Reshaping a nanobody against a HEPN domain

The target is a HEPN domain-containing protein from Saganbacteria, and the sequence used here may be just one domain of it.

Target sequence: MNENDVKEWLMLATHDLDTAKLLIKEKGHADIIIYHLHQAIEKMLKALLIKADKPIEKTHFLDKLLTLALANYPSLSEISDLILAINLYLPKLRYPSGDKISFDEAVTTFDHFQTIEKVIRKLV

Starting nanobody: EVQLQASGGGLVQAGGSLRLSCAASRSIRDMPIMGWYRQAPGKQRELVASILPDGALIYPDSVKGRFAISRDNAENTVYLQMNSLKPEDTAVYYCNTIDKKYRKFWGQGTQVTVSS

Co-folded model of the target and the binder:
């Protein structure tokens, strides 16, 4: 386990979280708010994998990272549905889809993120 | 809004099988994530199985190889086939879904009791 690597991934996750908070305050674009929340969760899950002495997967898919993390952190089960829900946004965050993401969805996603963050921070 | 009704629980001997059903009040084609969770007394609710939009399946190690989730869009029903049951599988089992607007809906639980 490399404690400095864990701290660095958590710091990068915080940068994404702070960006999402600023965009919510300024009523920014919902897809970009959710993009940063998704990035924050990705980085926090990678921090858990490093803490468990597991290799880092080069992936943006939260379901894959969650599956790997559940092996060492079974309490993640309690927020798995929230992580999976945020993962469903991934195609809309990276590719044109024609679907609009509302600001209310971004706020809901932020509330889900806060619950996820609380669980993960207890494990790091 | 969707209503979910879980059924099929009961008492079963260790090594036995049960099939749980979760009937939805509307088309599950609009429910990209369907899942089963369980909660034993004094424990946190835990994931048992999820089925994703691309057909990928998620199982924690505790049930992998013994449990199988499936969906039947024509019947608006999600199933959990539970084989090789163990006393530690004793819990209230809940189904849930996440709709296209990312709202969560939970069914009522069904009790599964596995006797040794």
């Amino acid at each position: 386990m490399n404690e400095n690597d864990v701290k660095e991934w958590l710091m990068l996750a915080t940068h994404d979280l702070d960006t999402a908070k600023l965009l919510i305050k300024e009523k920014g674009h919902a897809d970009i708010i959710i993009y940063h929340l998704h990035q924050a969760i990705e980085k926090m899950l990678k921090a858990l994998l490093i803490k468990a002495d597991k290799p880092i997967e080069k992936t943006h898919f939260l379901d894959k990272l969650l599956t790997l993390a559940l092996a060492n952190y079974p309490s993640l089960s309690e927020i798995s549905d929230l992580i999976l829900a945020i993962n469903l946004y991934l195609p809309k965050l990276r590719y044109p889809s024609g679907d609009k993401i509302s600001f209310d969805e971004a706020v809901t996603t932020f509330d889900h993120f806060q619950t996820i963050e609380k669980v993960i921070r207890k494990l790091v | 809004e969707v209503q979910l009704q879980a059924s099929g629980g009961g008492l079963v001997q260790a090594g036995g099988s049960l099939r749980l059903s979760c009937a939805a009040s509307r088309s599950i084609r609009d429910m990209p994530i369907m899942g089963w969770y369980r909660q034993a007394p004094g424990k946190q609710r835990e994931l048992v199985a999820s089925i994703l939009p691309d057909g990928a399946l998620i199982y924690p190690d505790s049930v992998k190889g013994r449990f199988a989730i499936s969906r039947d869009n024509a019947e608006n029903t999600v199933y959990l086939q539970m084989n090789s049951l163990k006393p530690e599988d004793t819990a209230v089992y809940y189904c849930n879904t996440i709709d296209k607007k990312y709202r969560k809906f939970w069914g009522q639980g069904t009790q599964v009791t596995v006797s040794s």

The site lies on helices. It includes the target's hydrophobic L82, L84, A85 and L88, the acidic D81 and the aromatic Y89. Residues are numbered sequentially along each chain, without an antibody numbering scheme. Every structure and every effect on binding described here comes from computation, not experiment.

At the start, the binder's P32 and I33 in CDR1 and L52, P53 and I58 in CDR2 cover the target's L84 and L88 between them. In CDR3, I98 meets the target's D81 and A85, Y102 meets L88 and Y89, and K104 forms a salt bridge with D81. Each step mutates the template, meaning the best design so far, and is compared with it.

Should we prioritize Y102->D, in CDR3, when choosing binders to make? No, predicted binding falls sharply. The tyrosine lies against the target's L88 and Y89, while the aspartate variant cannot be placed reliably. A short, charged side chain may be costly beside this largely nonpolar surface.

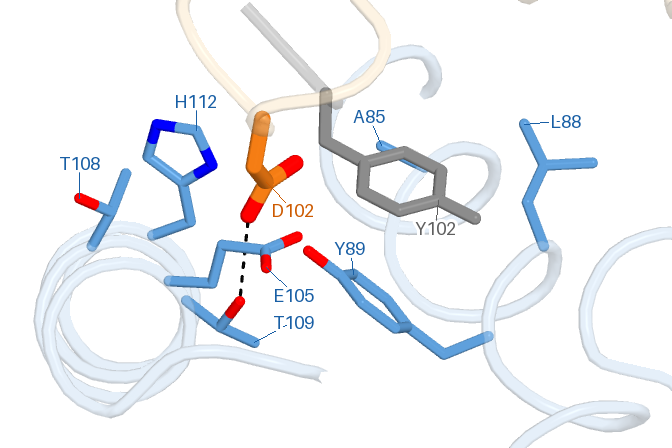
Y102->D near the target's L88 and Y89, with the old side chain in gray, the new one in orange and target residues in blue. These views use one predicted model apiece and draw its polar contacts as dashes; the text goes by what most predictions agree on, which may be fewer bonds.

Does Y102->G make a stronger or weaker binder? Neither, as predicted binding is comparable, and the template stays. Glycine only grazes the target's A85, Y89 and H112, while the binder's K101 picks up E105. The ring seems dispensable here, so its loss alone probably doesn't explain the aspartate result.

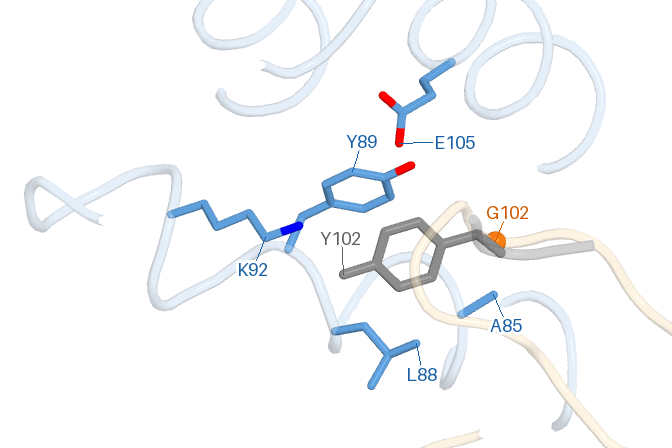
Y102->G near the target's A85, L88 and Y89.

Does pairing L52->T in CDR2 with Y102->D help or hurt? It hurts predicted binding. The binder's L52 normally touches the target's D63 and L84, and threonine offers less nonpolar surface. With no trustworthy pose, there are no new contacts to inspect, and the aspartate is already unfavorable by itself.

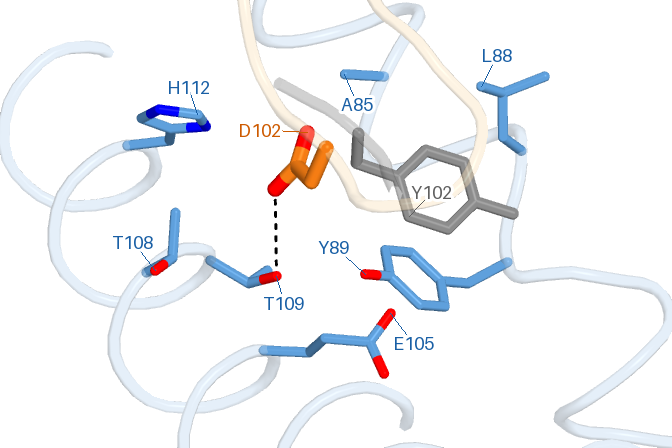
The Y102->D half of the pair, near the target's L88 and Y89.

Does S50->R, in CDR2, push affinity up or down? Far down, the prediction says. The small serine just brushes the target's L84, and the arginine variant finds no convincing placement. There may be too little room for such a long side chain.

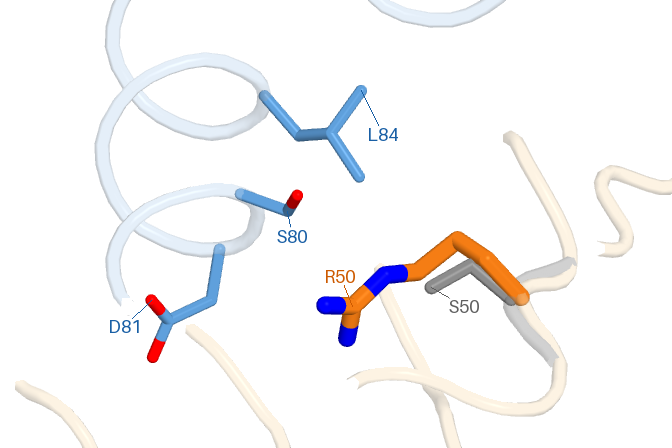
S50->R laid onto the template's pose, near the target's S80, D81 and L84.

Is P53->A in CDR2, together with Y102->R, worth prioritizing? Not particularly, since predicted binding is about the same. Alanine loses proline's contact with the target's L88. Arginine keeps touching Y89, and its backbone hydrogen-bonds to H112. Gains and losses may cancel, and the template is unchanged.

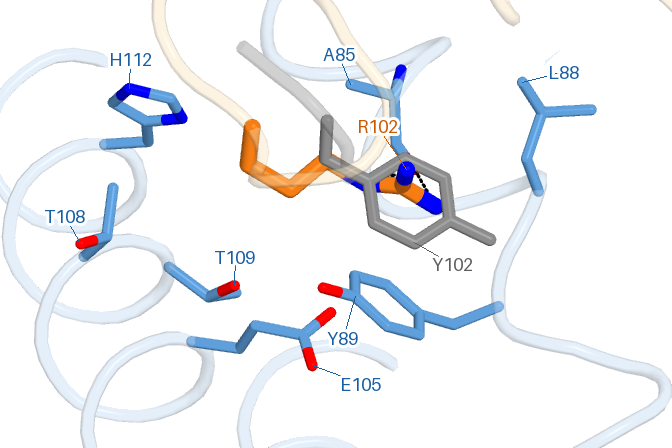
Y102->R near the target's Y89 and H112.

Would I58->F, in CDR2, give a stronger or weaker binder? Neither, in the model, so the isoleucine stays. Phenylalanine reaches beyond the target's L84 to L66, T67 and L70, while the binder's L47 loses S77 and its Y102 loses L88. A wider footprint does not automatically mean a better design.

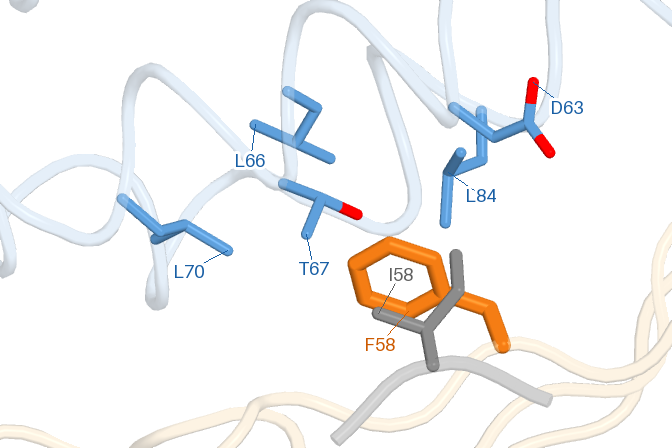
I58->F beside the target's L66, T67, L70 and L84.

Does P32->W, in CDR1, help or hurt? It helps predicted binding greatly, and this becomes the template. Proline touches the target's L88, whereas tryptophan spans both A85 and L88. Its broad ring probably buries more of the nonpolar helix face. The neighbors adjust too, with the binder's I33 gaining A85 and its Y102 moving toward L82.

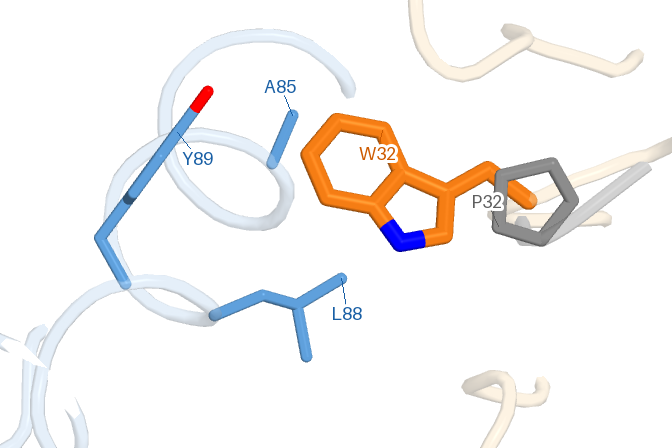
P32->W by the target's A85, L88 and Y89, with the old binder laid onto the new pose.

Which way does Y102->F push affinity? Neither way, the model suggests, so tyrosine remains. In this template it lies against the target's L82, A85, I86, T108 and H112 and hydrogen-bonds to T109. Phenylalanine gives up that bond and L82 but adds Y89. The hydroxyl appears to be optional.

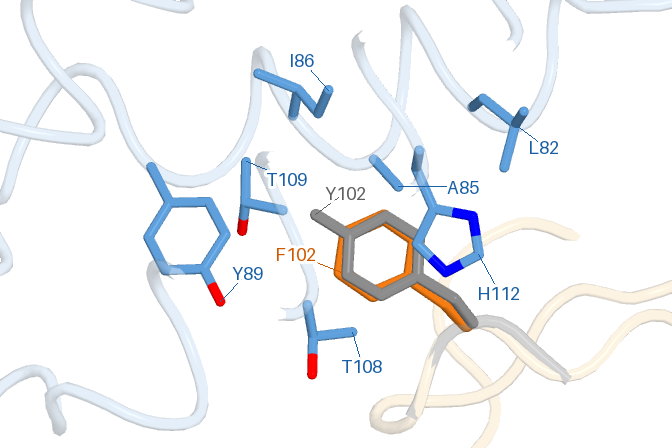
Y102->F among the target's A85, I86, Y89, T108, T109 and H112.

Should I98->Y, in CDR3, go on our list to make? No, predicted binding drops steeply. Isoleucine rests against the target's D81, and with tyrosine the complex no longer settles into a dependable pose. The rigid ring may be too bulky for this spot.

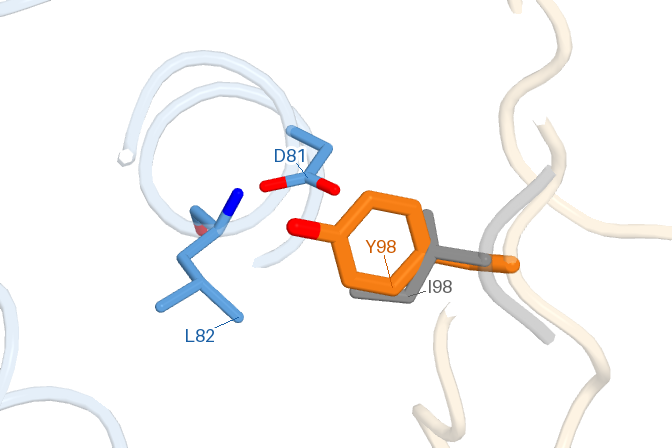
I98->Y laid onto the template's pose, near the target's D81 and L82.

Is the binder stronger or weaker with I98->L? Stronger, by prediction, and the leucine is carried forward. It keeps the target's D81 and adds L82, while the binder's framework residues Q44 and L47 pick up S75 and S77. Leucine is the same size as isoleucine but branches farther from the backbone, which may fit better here.

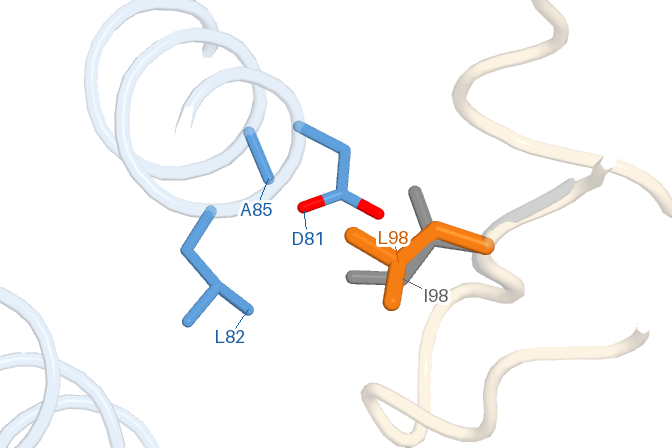
I98->L beside the target's D81, L82 and A85.

Does I33->F in CDR1, combined with Y102->G, help or hurt? It hurts predicted binding badly, and no reliable pose emerges. The binder's I33 sits centrally, against the target's D81, L84, A85 and L88, where a ring could cause crowding. Glycine was tolerated earlier, but now it removes a tyrosine touching L82, A85, T108 and H112, so either mutation could be responsible.

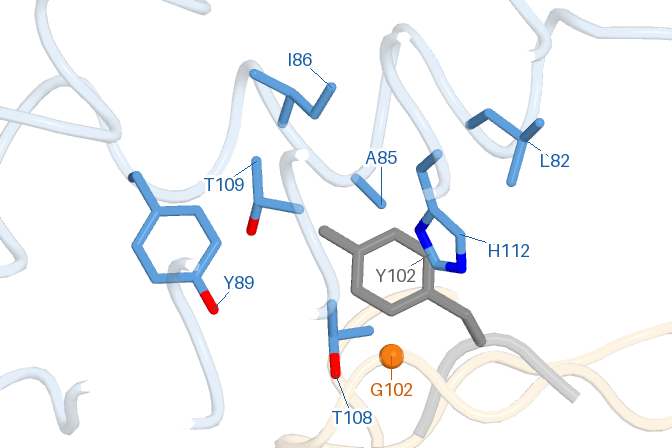
The Y102->G half of the pair, near the target's L82, A85, T108 and H112.

Do I33->V and P53->I together move affinity up or down? Up, in the prediction, and both enter the template. Valine keeps the target's D81, L84 and A85 but releases L88, which isoleucine touches just as proline did. The binder's Y102 also regains its hydrogen bond to T109. The pair may share the hydrophobic surface more comfortably, though neither can be credited alone.

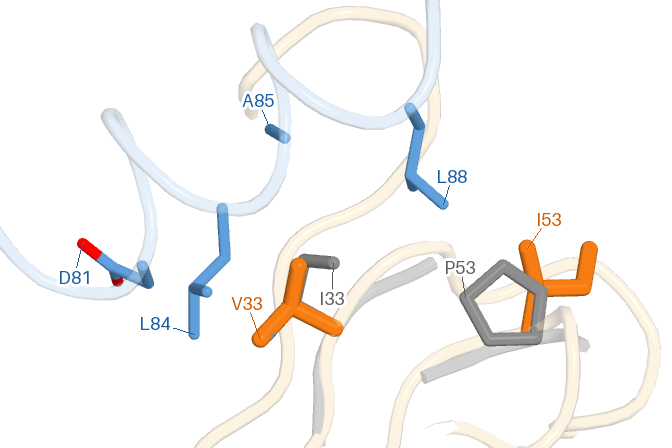
I33->V and P53->I by the target's D81, L84, A85 and L88.

Should we prioritize S50->R with N96->I in CDR3? No, modelled binding falls a long way. Arginine forms a salt bridge with the target's D81 and touches L84, but isoleucine cannot keep asparagine's hydrogen bond to D81. The binder's V33 also loses D81, L84 and A85. That fits the idea of arginine crowding the interface, although the lost bond may contribute.

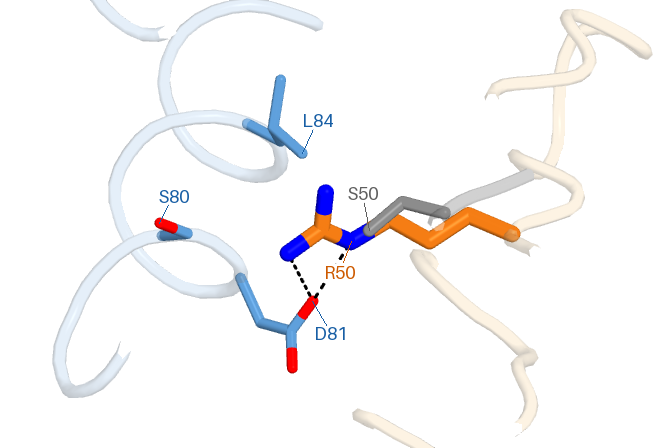
S50->R beside the target's S80, D81 and L84.

Would I58->V with L98->E be stronger or weaker? Much weaker, according to the model, which cannot position the variant with confidence. Valine shortens a side chain that meets the target's L84, and glutamate puts a negative charge where leucine touches the acidic D81. Repulsion is plausible, but the pair doesn't isolate it.

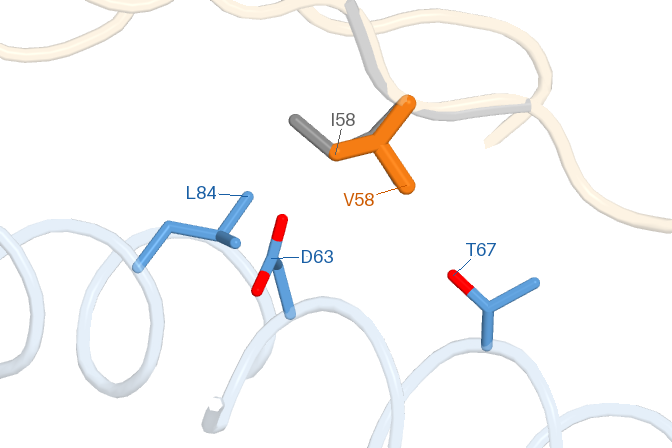
I58->V laid onto the template's pose, near the target's D63, T67 and L84.

Do the CDR2 mutations D54->S and I58->L help or hurt? Neither, as predicted binding holds roughly level, and the template stays. Serine reduces aspartate's contact with the target's L88 to a light touch, while leucine keeps L84 and adds D63 and L66. Again, a longer reach from position 58 comes with no clear gain.

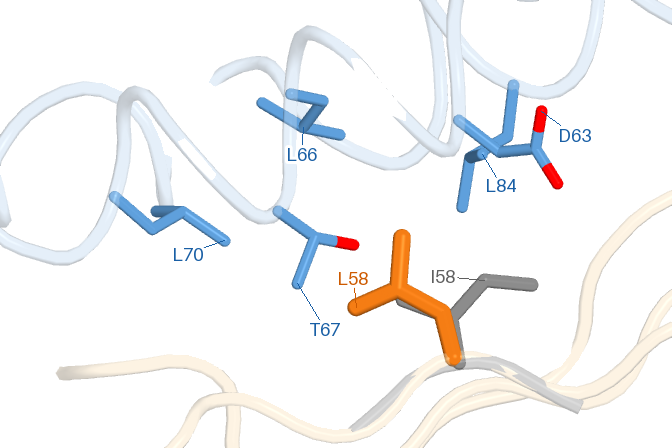
I58->L near the target's D63, L66 and L84.

Does Y59->N in CDR2, with Y102->R, raise or lower affinity? It lowers the predicted affinity. Either residue at 59 only skims the target's T67. Arginine keeps tyrosine's contacts with T108 and H112 and hydrogen-bonds to Y89, T109 and the backbone of E105. However, the binder's K104 no longer nestles against D81 and L82, a loss that may outweigh the new bonds.

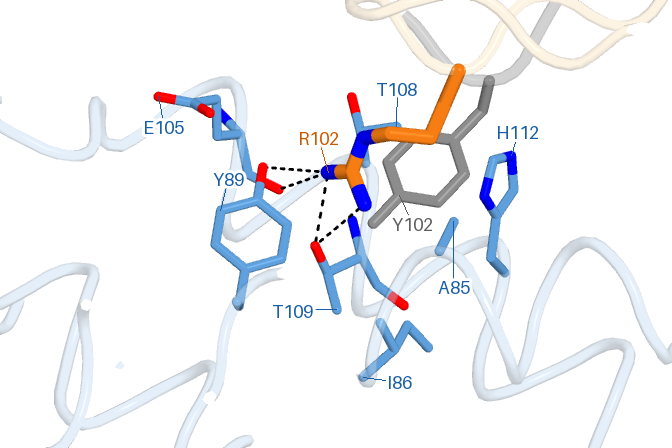
Y102->R among the target's Y89, E105, T108, T109 and H112.

Does Y102->M deserve priority? No, predicted binding drops heavily. Methionine trades the target's T108 and T109 for A85 and Y89, staying by H112 and adding a backbone hydrogen bond to it. Elsewhere, the binder's Y37, Q44 and L52 lose S80, S75 and L84, respectively. The whole binder may shift, since the local contacts hardly explain so large a fall.

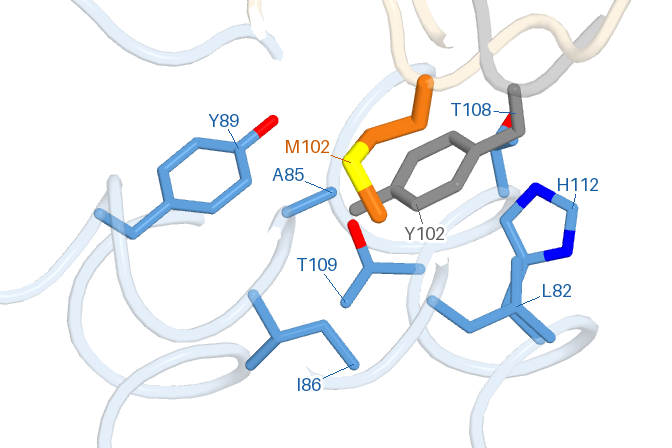
Y102->M near the target's A85, Y89, T108, T109 and H112.

Do L52->T and L98->I leave the binder stronger or weaker? Far weaker, by prediction. Threonine keeps the target's L84 but loses L88. Isoleucine touches L82 and A85 as well as D81, yet the binder's Y37 and Q44 lose S80 and S75. Restoring isoleucine undoes an earlier gain, though threonine may share the blame.

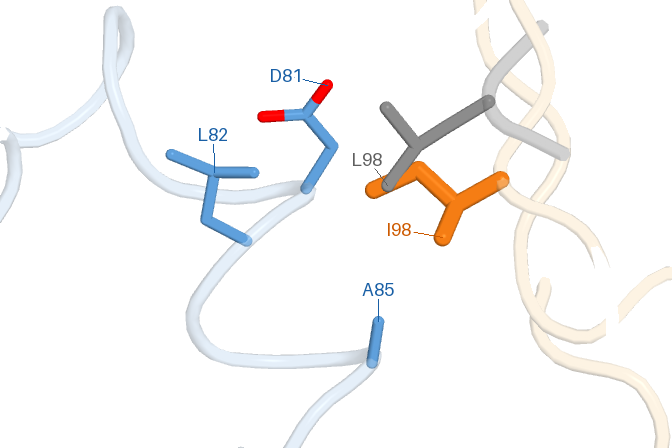
L98->I beside the target's D81, L82 and A85.

The best design overall carries P32->W, I33->V, P53->I and I98->L. It has a confidently modelled interface and is predicted to bind far better than the starting nanobody.

Final sequence: EVQLQASGGGLVQAGGSLRLSCAASRSIRDMWVMGWYRQAPGKQRELVASILIDGALIYPDSVKGRFAISRDNAENTVYLQMNSLKPEDTAVYYCNTLDKKYRKFWGQGTQVTVSS

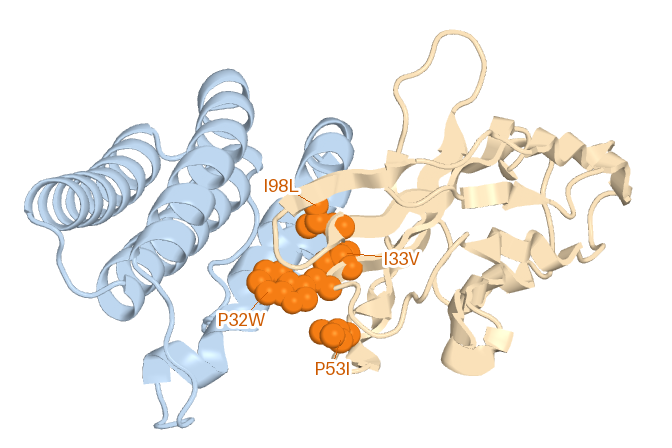
The final complex, with the target in pale blue, the binder in pale orange and side chains that differ from the start as orange spheres.

So what does this target want? The predictions favor close hydrophobic cover over its L84, A85, L88 and Y89. On the binder, that means a broad tryptophan at 32, a compact valine at 33 paired with isoleucine at 53, and leucine retained at 52. Position 58 accepts isoleucine, leucine or phenylalanine.

Around the target's D81, they favor leucine at binder position 98 and a small serine at 50, in a design where N96 supplies a hydrogen bond and K104 a salt bridge. The framework's Y37, Q44 and L47 meet the target's S80, S75 and S77. Position 102 depends on context, but tyrosine, reaching the target's T108, T109 and H112, is never bettered.

The predictions argue against arginine at 50, tyrosine at 98, and aspartate or methionine at 102. Phenylalanine at 33, threonine at 52, isoleucine at 96 and glutamate at 98 also deserve caution, though each appears only alongside another mutation. Above all, they favor side chains that fit without displacing their neighbors, even over ones that add a hydrogen bond or salt bridge.